Side-chain replacements in a nanobody against a DNA repair methyltransferase

Our target is methylated-DNA--protein-cysteine methyltransferase from Actinomycetes, possibly one domain of it: MTVTNTAYVDTTIGGLRVHSDGAAVVAIDFDAEPEEPDTTGDPVLEAAVTQLREYFAGERTDFDLPLGPRKGSAFQRAVWKELAAIPFGETATYGEIAARLELGPFGARAVGSANASNPIPVVVPCHRVVGANGTLTGYAGGLHRKQTLLDLERGPGLF

Our starting binder is a 122-residue nanobody: QVQLVESGGGLVQAGGSLRLSCAASGRTDGIIAVGWFRQAPGKERDIVAAIGWSDGSTYYADSVKGRFTISRDNAKNTVYLQMNSLKPEDTAVYYCNALADDDAKDRYYYSWGQGTQVTVSS

The predicted pose of the binder on its target:
């Protein structure tokens, strides 16, 4: 039986629920109902809550957390690994990710599908993948959240 | 692994229509996406259209937008390419290609069909 602990984090993109198995962060859900956070006995969960609060406060640009998205296919995991390499404040196109994975001409669509299935959004930065010409496409938490995260990472000069 | 068999090619007059089929068999549960490619004599193999296996998202090359439609029949594990308003420039061997996961080897791969000839006469 896999026991997971959860904690709610209030953020500028709404409530998030972080899931930890005690050794790693395994998921983050959007649209979480408010709850009193309790990270007792789970240092990974405590670190995740702290780092997420710092990130949304503009005080952190990188996460230092053990991550455990073990359930994806080989293709999904390959895409998620490439997402993790996109630096704070930068973006990559679906086509650029596909090229790094040597996927050929229709790979950008497959990358988009894998990007949308990312179980640990924000920390694994699927919001940093954009369409050609910088257009926003597909995001599991909705395009308004994707835009908010990109704006936060660009800083006050919006643009 | 997944096997692909194309059918539906042939000779058609310009302005006509053809429907290509790509039947998938074997380990189809790992398919990520299926595409149609074509290769005219003396040319490289180019993508024509593609469809995501689970989400149905589509892609079309600019040269075929508005004329060709890619679709999938889930019950038959078959991908179709409806080709309308055909032009002599569409003459090529058309190949079906799948991008798929191989969970047993923890890798992903491409699988190609054998190709089907489409000839569009003036």
């Amino acid at each position: 039986m896999t026991v997971t602990n959860t904690a709610y984090v209030d953020t500028t993109i709404g409530g998030l629920r972080v899931h930890s198995d005690g050794a790693a962060v395994v998921a983050i859900d959007f649209d979480a109902e408010p709850e009193e956070p309790d990270t007792t006995g789970d240092p990974v969960l405590e670190a995740a809550v702290t780092q997420l609060r710092e990130y949304f406060a503009g005080e952190r640009t990188d996460f230092d957390l053990p991550l455990g998205p073990r359930k994806g296919s080989a293709f999904q995991r390959a895409v998620w690994k490439e997402l993790a390499a996109i630096p704070f404040g930068e973006t990559a196109t679906y086509g650029e990710i596909a090229a790094r994975l040597e996927l050929g001409p229709f790979g950008a669509r497959a990358v988009g599908s894998a990007n949308a299935s990312n179980p640990i959004p924000v920390v694994v930065p699927c919001h940093r993948v954009v369409g050609a010409n910088g257009t926003l496409t597909g995001y599991a938490g909705g395009l308004h959240r994707k835009q908010t995260l990109l704006d936060l990472e660009r800083g006050p000069g919006l643009f | 692994q997944v096997q692909l068999v194309e059918s539906g090619g042939g000779l058609v007059q310009a302005g006509g229509s053809l429907r290509l089929s790509c039947a998938a068999s074997g380990r189809t549960d790992g398919i990520i996406a299926v595409g149609w490619f074509r290769q005219a004599p003396g040319k490289e193999r180019d993508i024509v259209a593609a469809i995501g296996w689970s989400d149905g998202s589509t892609y079309y090359a600019d040269s075929v937008k508005g004329r060709f439609t890619i679709s999938r029949d889930n019950a038959k594990n078959t991908v179709y390419l409806q080709m309308n308003s055909l032009k002599p420039e569409d003459t090529a061997v058309y190949y079906c290609n799948a991008l798929a996961d191989d969970d047993a080897k923890d890798r992903y791969y491409y699988s190609w069909g054998q190709g089907t000839q489409v000839t569009v006469s003036s």

The site on the target spans two stretches: one runs from Ser73 into a helix bearing Ala74, Phe75, Arg77 and Ala78, and the other from Leu101, through a loop containing Leu103, Pro105 and Phe106, to the helical Arg109, Ala110 and Ser113. Every structure and binding outcome here comes from a model, not a measurement. Numbering is sequential along each chain and follows no antibody scheme. Each variant is made from the best design so far, which we call the parent.

1. We begin with arginine in place of Leu99, phenylalanine in place of Asp106 and serine in place of Tyr108, all in the binder's CDR3. The starting design cannot be placed reliably on the target, so their original contacts are unknown. The complex is predicted to hold together less tightly than the parent's. Its placement is also uncertain, leaving us no structural explanation.

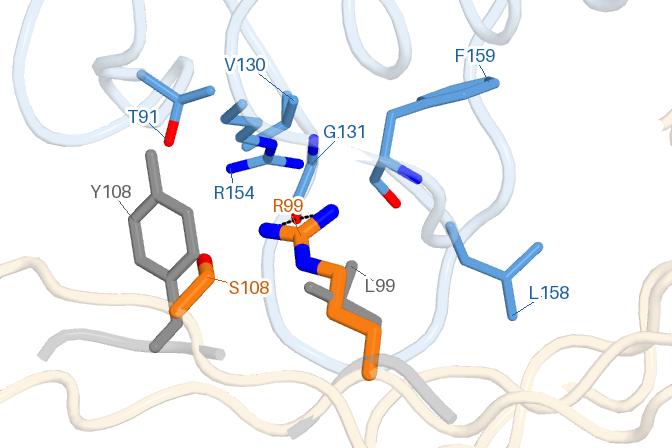
Arg99 and Ser108 near target Val130, Arg154 and Phe159, with the old binder laid onto the new pose (old side chains gray, new ones orange, target residues blue). Each close-up shows one of several predicted models, with close polar atoms joined by dashes; a bond that most other predictions lack is treated as absent in the text.

2. In CDR2, we have leucine in place of Gly52, whose contacts are likewise unknown. The predicted outcome is a binder likely far tighter than the parent. The nanobody now has a defined position, with Leu52 resting against target Ala110. Alanine's small side chain plausibly leaves room for a larger nonpolar partner, which glycine cannot supply. This variant becomes the parent.

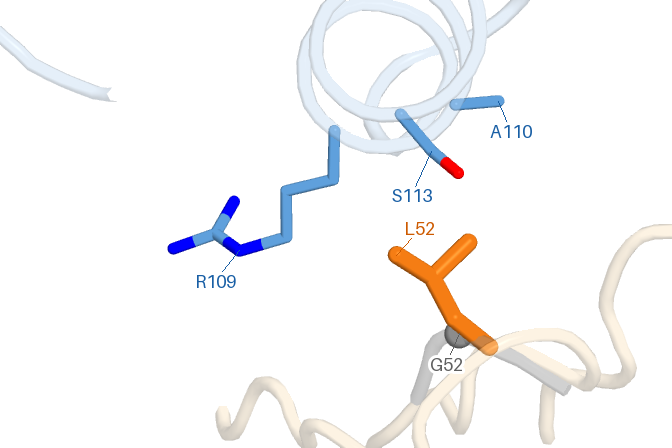
Leucine in place of Gly52, with target Arg109, Ala110 and Ser113.

3. Now take alanine in place of Gly35 in CDR1, serine in place of Tyr59 in CDR2 and phenylalanine in place of Leu99 in CDR3. Gly35 grazes target Phe106, Tyr59 grazes target Arg109, and Leu99 lies against target Phe75. We'd expect binding to be on par with the parent's. Phe99 reaches target Phe75, Leu103 and Ala110, Ser59 keeps its glancing contact, and Ala35 has no lasting one. Binder Tyr108 loses a hydrogen bond to the target, perhaps offsetting the added packing. We keep the parent.

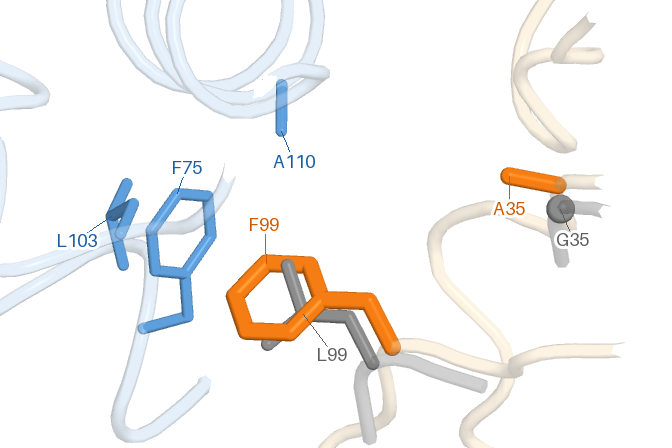
Phenylalanine in place of Leu99 and alanine in place of Gly35, with target Phe75, Leu103 and Ala110.

4. Consider serine in place of Asp55, a CDR2 residue with no lasting target contact. The modelled complex is less tight than the parent's. Serine finds no partner either, so the contacts don't explain the loss. Asp55 stays.

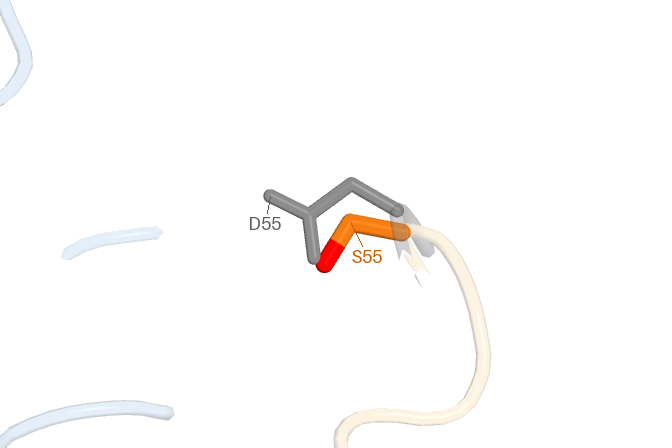
Serine in place of Asp55, with no target residue near enough to draw.

5. Here we have phenylalanine in place of Tyr108. This CDR3 tyrosine sits against target Phe75, Ala78 and Leu103 and hydrogen-bonds to the backbone of target Leu101. The prediction is a binder likely on par with the parent. Phe108 loses the bond but packs against all four residues, suggesting that the ring matters more than the hydroxyl on this nonpolar patch. The parent is unchanged.

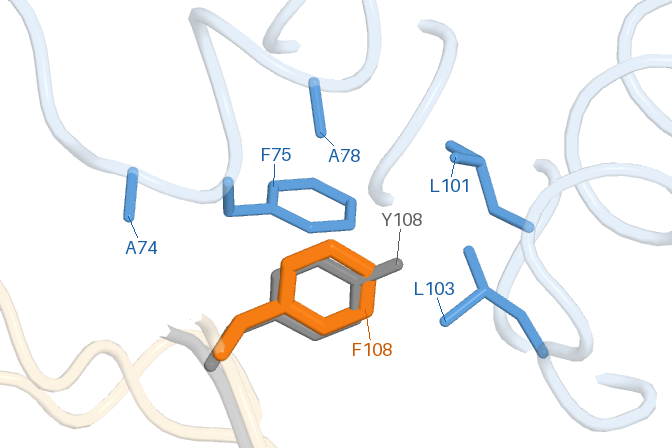
Phenylalanine in place of Tyr108, with target Phe75, Ala78, Leu101 and Leu103.

6. In CDR1, we have aspartate in place of Ile32, which leans on target Phe75. For this variant, we'd expect weaker binding than the parent's. Asp32 still meets that ring and adds a hydrogen bond to target Ser73, while binder Asp101 gains contact with target Ala74. Those gains probably fail to repay the cost of taking a charge out of water beside a nonpolar ring. We keep Ile32.

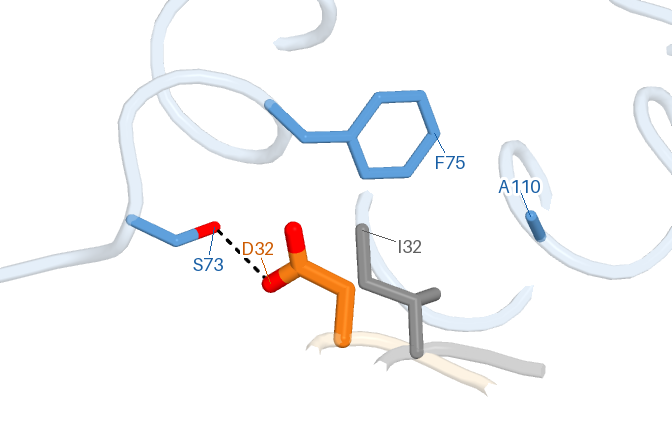
Aspartate in place of Ile32, with target Ser73, Phe75 and Ala110.

7. This variant has tyrosine in place of Ala33 in CDR1, with lysine in place of Asp103 and arginine in place of Tyr108 in CDR3. Ala33 contacts target Phe106, Asp103 brushes target Ser73 and Ala74, and Tyr108 covers the patch around target Phe75. The complex is predicted to be far less tight than the parent's, and no reliable arrangement emerges. Arginine may suit that nonpolar patch poorly, but we cannot separate the three effects. None is kept.

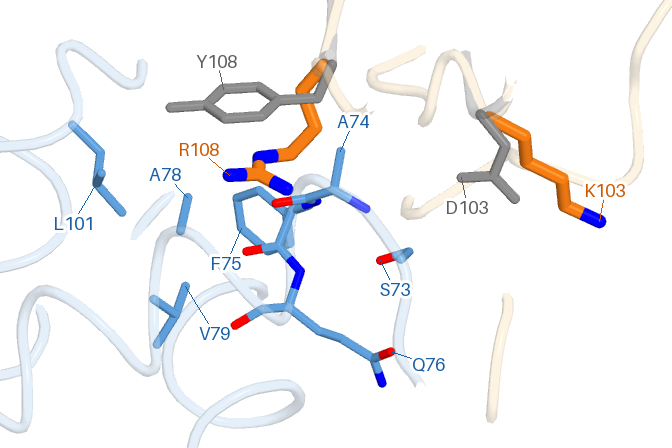
Arg108 and Lys103, laid onto the earlier design's pose, with target Ser73, Ala74, Phe75 and Ala78.

8. Next come valine in place of Ala50 in CDR2, and tyrosine in place of Leu99 and serine in place of Asp106 in CDR3. Ala50 touches target Phe106, Leu99 touches target Phe75, and Asp106 forms a salt bridge with target Arg77. The computed outcome is a binder likely far looser than the parent, with no dependable placement. Crowding by the larger side chains or loss of the charge pair could be responsible. The parent stands.

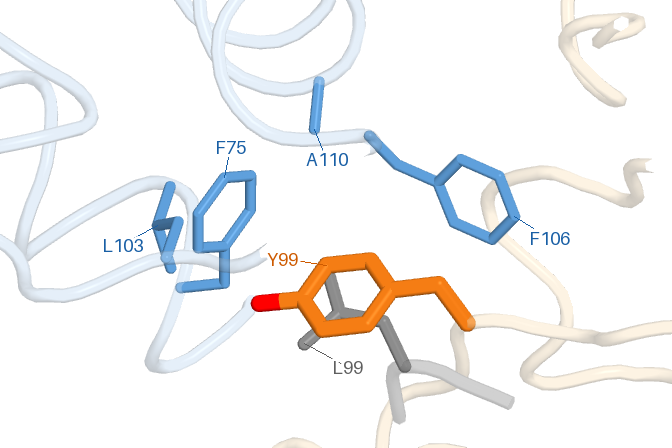
Tyrosine in place of Leu99, with target Phe75, Leu103, Phe106 and Ala110.

9. Now we have glutamate in place of Ala33, leucine in place of Lys105 and phenylalanine in place of Tyr108. Ala33 lies against target Phe106, Lys105 in CDR3 has no regular partner, and Tyr108 has its nonpolar patch and backbone bond. We'd expect binding to be stronger than the parent's. Glu33 forms a salt bridge with target Arg109, which also gains a hydrogen bond with binder Ser57. Leu105 has no stable contact, Phe108 packs as in variant 5, and binder Ile47 and Ala50 lose their contacts with target Pro105 and Phe106. Since Phe108 alone makes little difference, the charge pair is a plausible contributor, though no variant isolates it. All three replacements carry forward.

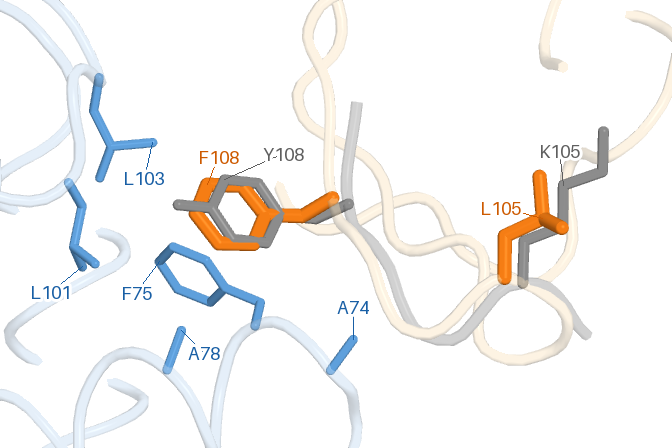
Phenylalanine in place of Tyr108 and leucine in place of Lys105, with target Phe75, Ala78, Leu101 and Leu103.

10. Take asparagine in place of Asp101. This CDR3 aspartate nestles against target Ser73 and Phe75, hydrogen-bonding to the serine and to the target backbone at Ala74 and Phe75. The modelled complex is about as tight as the parent's. Asn101 retains only the bond to Phe75, so neither the charge nor the full network appears essential here. We stay with the parent.

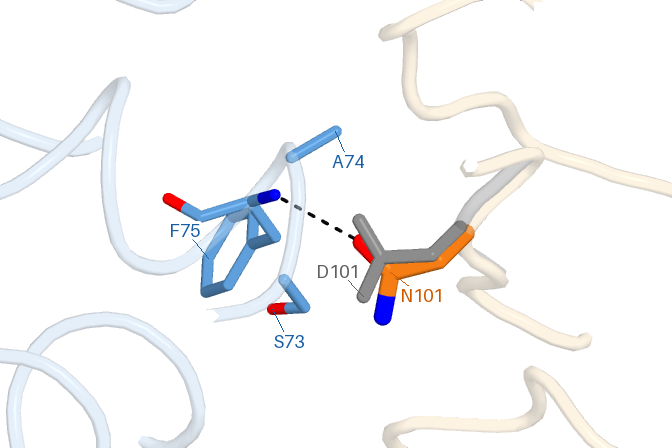
Asparagine in place of Asp101, with target Ser73, Ala74 and Phe75.

11. Further along CDR3, we have leucine in place of Tyr110, which rests on target Leu103. The prediction is a binder likely tighter than the parent. Leu110 touches both Leu103 and Phe106 of the target. Binder Ile47 and Ala50 regain their contacts, and binder Thr58 makes a backbone hydrogen bond to target Arg109. Meanwhile, binder Glu33 and Ser57 lose their polar links to that arginine, and binder Ser54 loses a hydrogen bond to target Ser113. The smaller side chain may let the target's nonpolar loop settle more snugly, outweighing those losses. This becomes the parent.

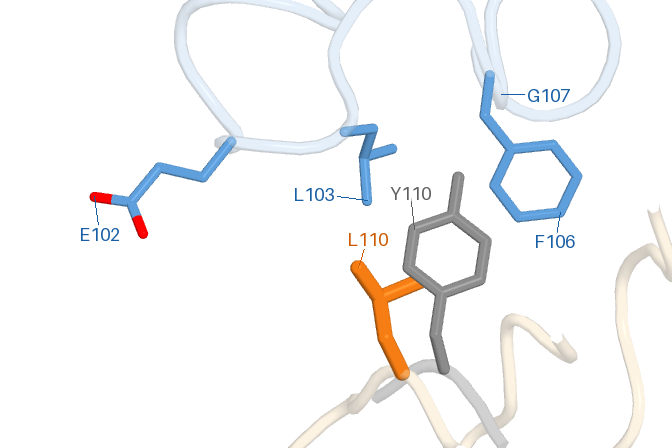
Leucine in place of Tyr110, with target Glu102, Leu103, Phe106 and Gly107.

12. Within CDR3, consider serine in place of Asn97, methionine in place of Leu99 and glutamate in place of Asp101. Asn97 skims target Phe106, Leu99 now contacts target Phe75, Leu103 and Phe106, and Asp101 bonds to target Ser73 and the adjoining backbone. We'd expect far weaker binding than the parent's. Ser97 and Met99 keep the same partners, and binder Ser57 regains its bond to target Arg109, but Glu101 holds only target Ser73. Glutamate may be too long to fit against the backbone as aspartate and asparagine do, although the other replacements could contribute. We keep none.

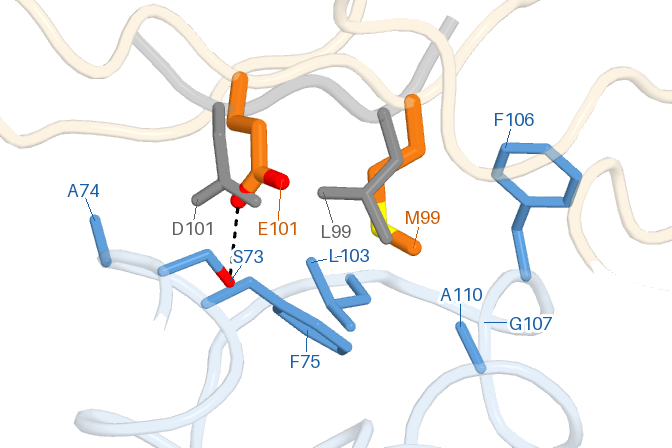
Methionine in place of Leu99 and glutamate in place of Asp101, with target Ser73, Phe75, Leu103 and Phe106.

13. Here is phenylalanine in place of Leu99 on its own, where leucine sits among target Phe75, Leu103 and Phe106. The complex is predicted to be far less tight than the parent's, and its geometry becomes uncertain. Variant 3 tolerates this ring among different neighbors, so perhaps the present interface leaves it less room. Leu99 stays.

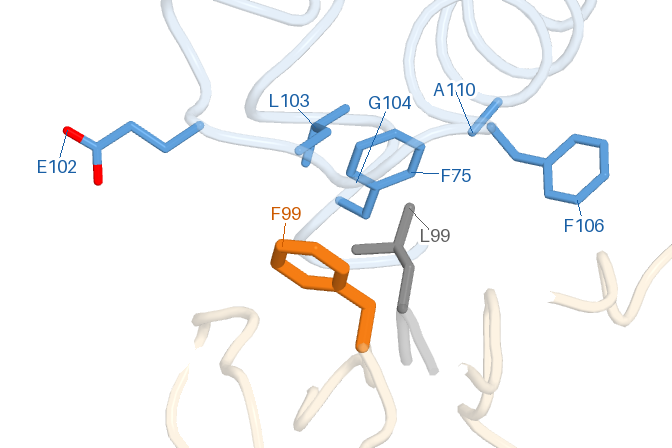
Phenylalanine in place of Leu99, with target Phe75, Leu103 and Phe106.

14. Back in CDR1, we have serine in place of Val34, which only grazes target Phe106. The computed outcome is a binder likely level with the parent. Ser34 touches just as lightly, while binder Glu33 gains packing and a backbone hydrogen bond at target Ala110, and binder Asn97 settles against target Phe106. Position 34 seems peripheral to binding, and the parent stands.

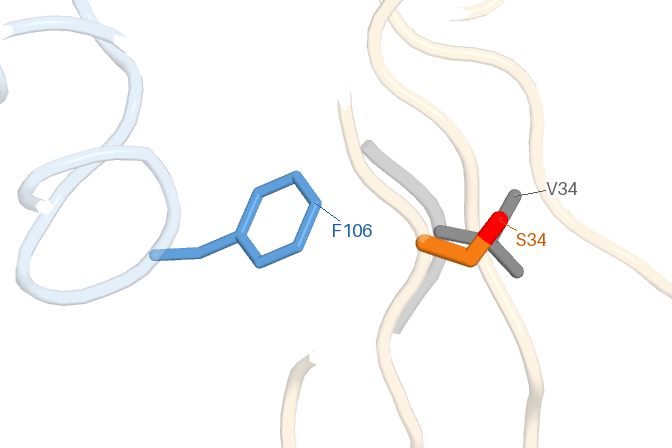
Serine in place of Val34, with target Phe106.

15. Now take valine in place of Ile32, lysine in place of Leu99 and glycine in place of Asp106. Ile32 and Leu99 both lie against target Phe75, and Asp106 pairs with target Arg77. We'd expect binding to be far weaker than the parent's, and the variant cannot be positioned reliably. A charge among nonpolar residues and a missing salt bridge are both plausible causes, but neither is isolated. The parent remains.

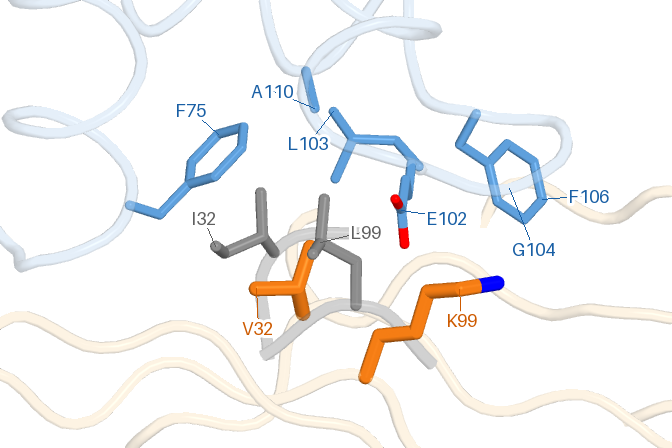
Lysine in place of Leu99 and valine in place of Ile32, with target Phe75, Leu103 and Phe106.

16. Consider threonine in place of Asp103, a CDR3 residue with no persistent target contact in this parent. The modelled complex is far less tight than the parent's and has no well-defined arrangement. Direct contacts don't explain this, though aspartate might support the loop's shape. We keep Asp103.

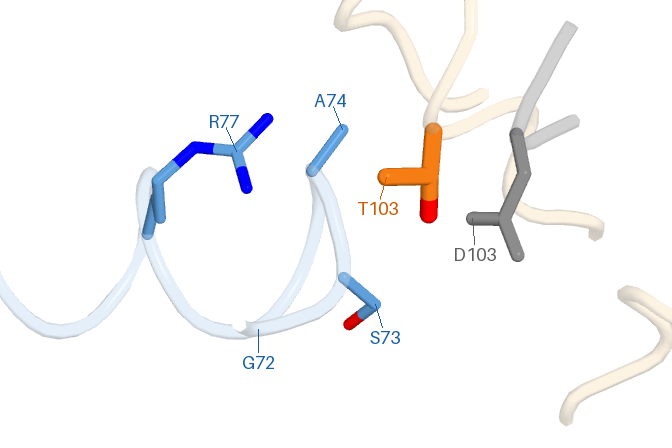
Threonine in place of Asp103, with target Gly72, Ser73, Ala74 and Arg77.

The best design overall is variant 11, which differs from the start by Glu33, Leu52, Leu105, Phe108 and Leu110. Its interface is modelled with confidence, and it is predicted to bind far more tightly than the starting nanobody.

Here is its sequence: QVQLVESGGGLVQAGGSLRLSCAASGRTDGIIEVGWFRQAPGKERDIVAAILWSDGSTYYADSVKGRFTISRDNAKNTVYLQMNSLKPEDTAVYYCNALADDDALDRFYLSWGQGTQVTVSS

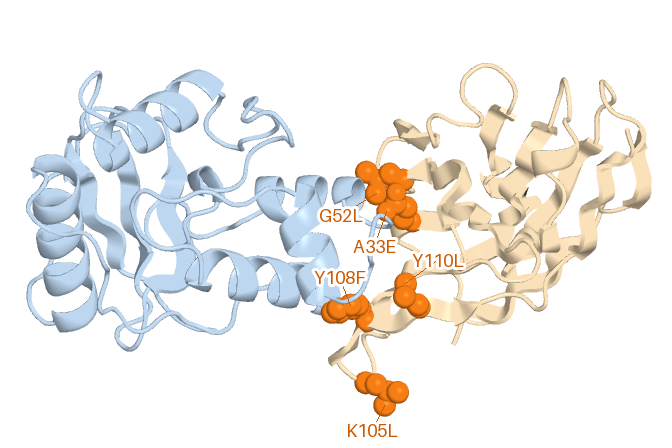
The whole final complex, with the target pale blue, the binder pale orange and side chains that differ from the start as orange spheres.

So what does this target want? The predictions favor well-fitted nonpolar side chains around its Phe75, Leu103 and Phe106. The binder supplies Ile32, Leu99, Phe108 and Leu110, helped by Ala50 and the framework residues Phe37 and Ile47. Leucines at binder positions 52 and 110 have the clearest support, since each improves predicted binding as a single replacement; Leu52 covers target Arg109 and Ala110.

Around that core, the predictions favor a short polar side chain at binder position 101, aspartate or asparagine, against the target backbone near Phe75. Binder Asp106 pairs with target Arg77, though its contribution is never tested alone. Binder Glu33 ends up against target Phe106 and bonded to the backbone of target Gly107, so its earlier salt bridge appears dispensable.

The predictions argue against aspartate at binder position 32 and against replacing Leu99, since no variant that changes it improves on its parent. They also favor keeping binder Asp55 and Asp103, which matter in the model despite having no steady hold on the target.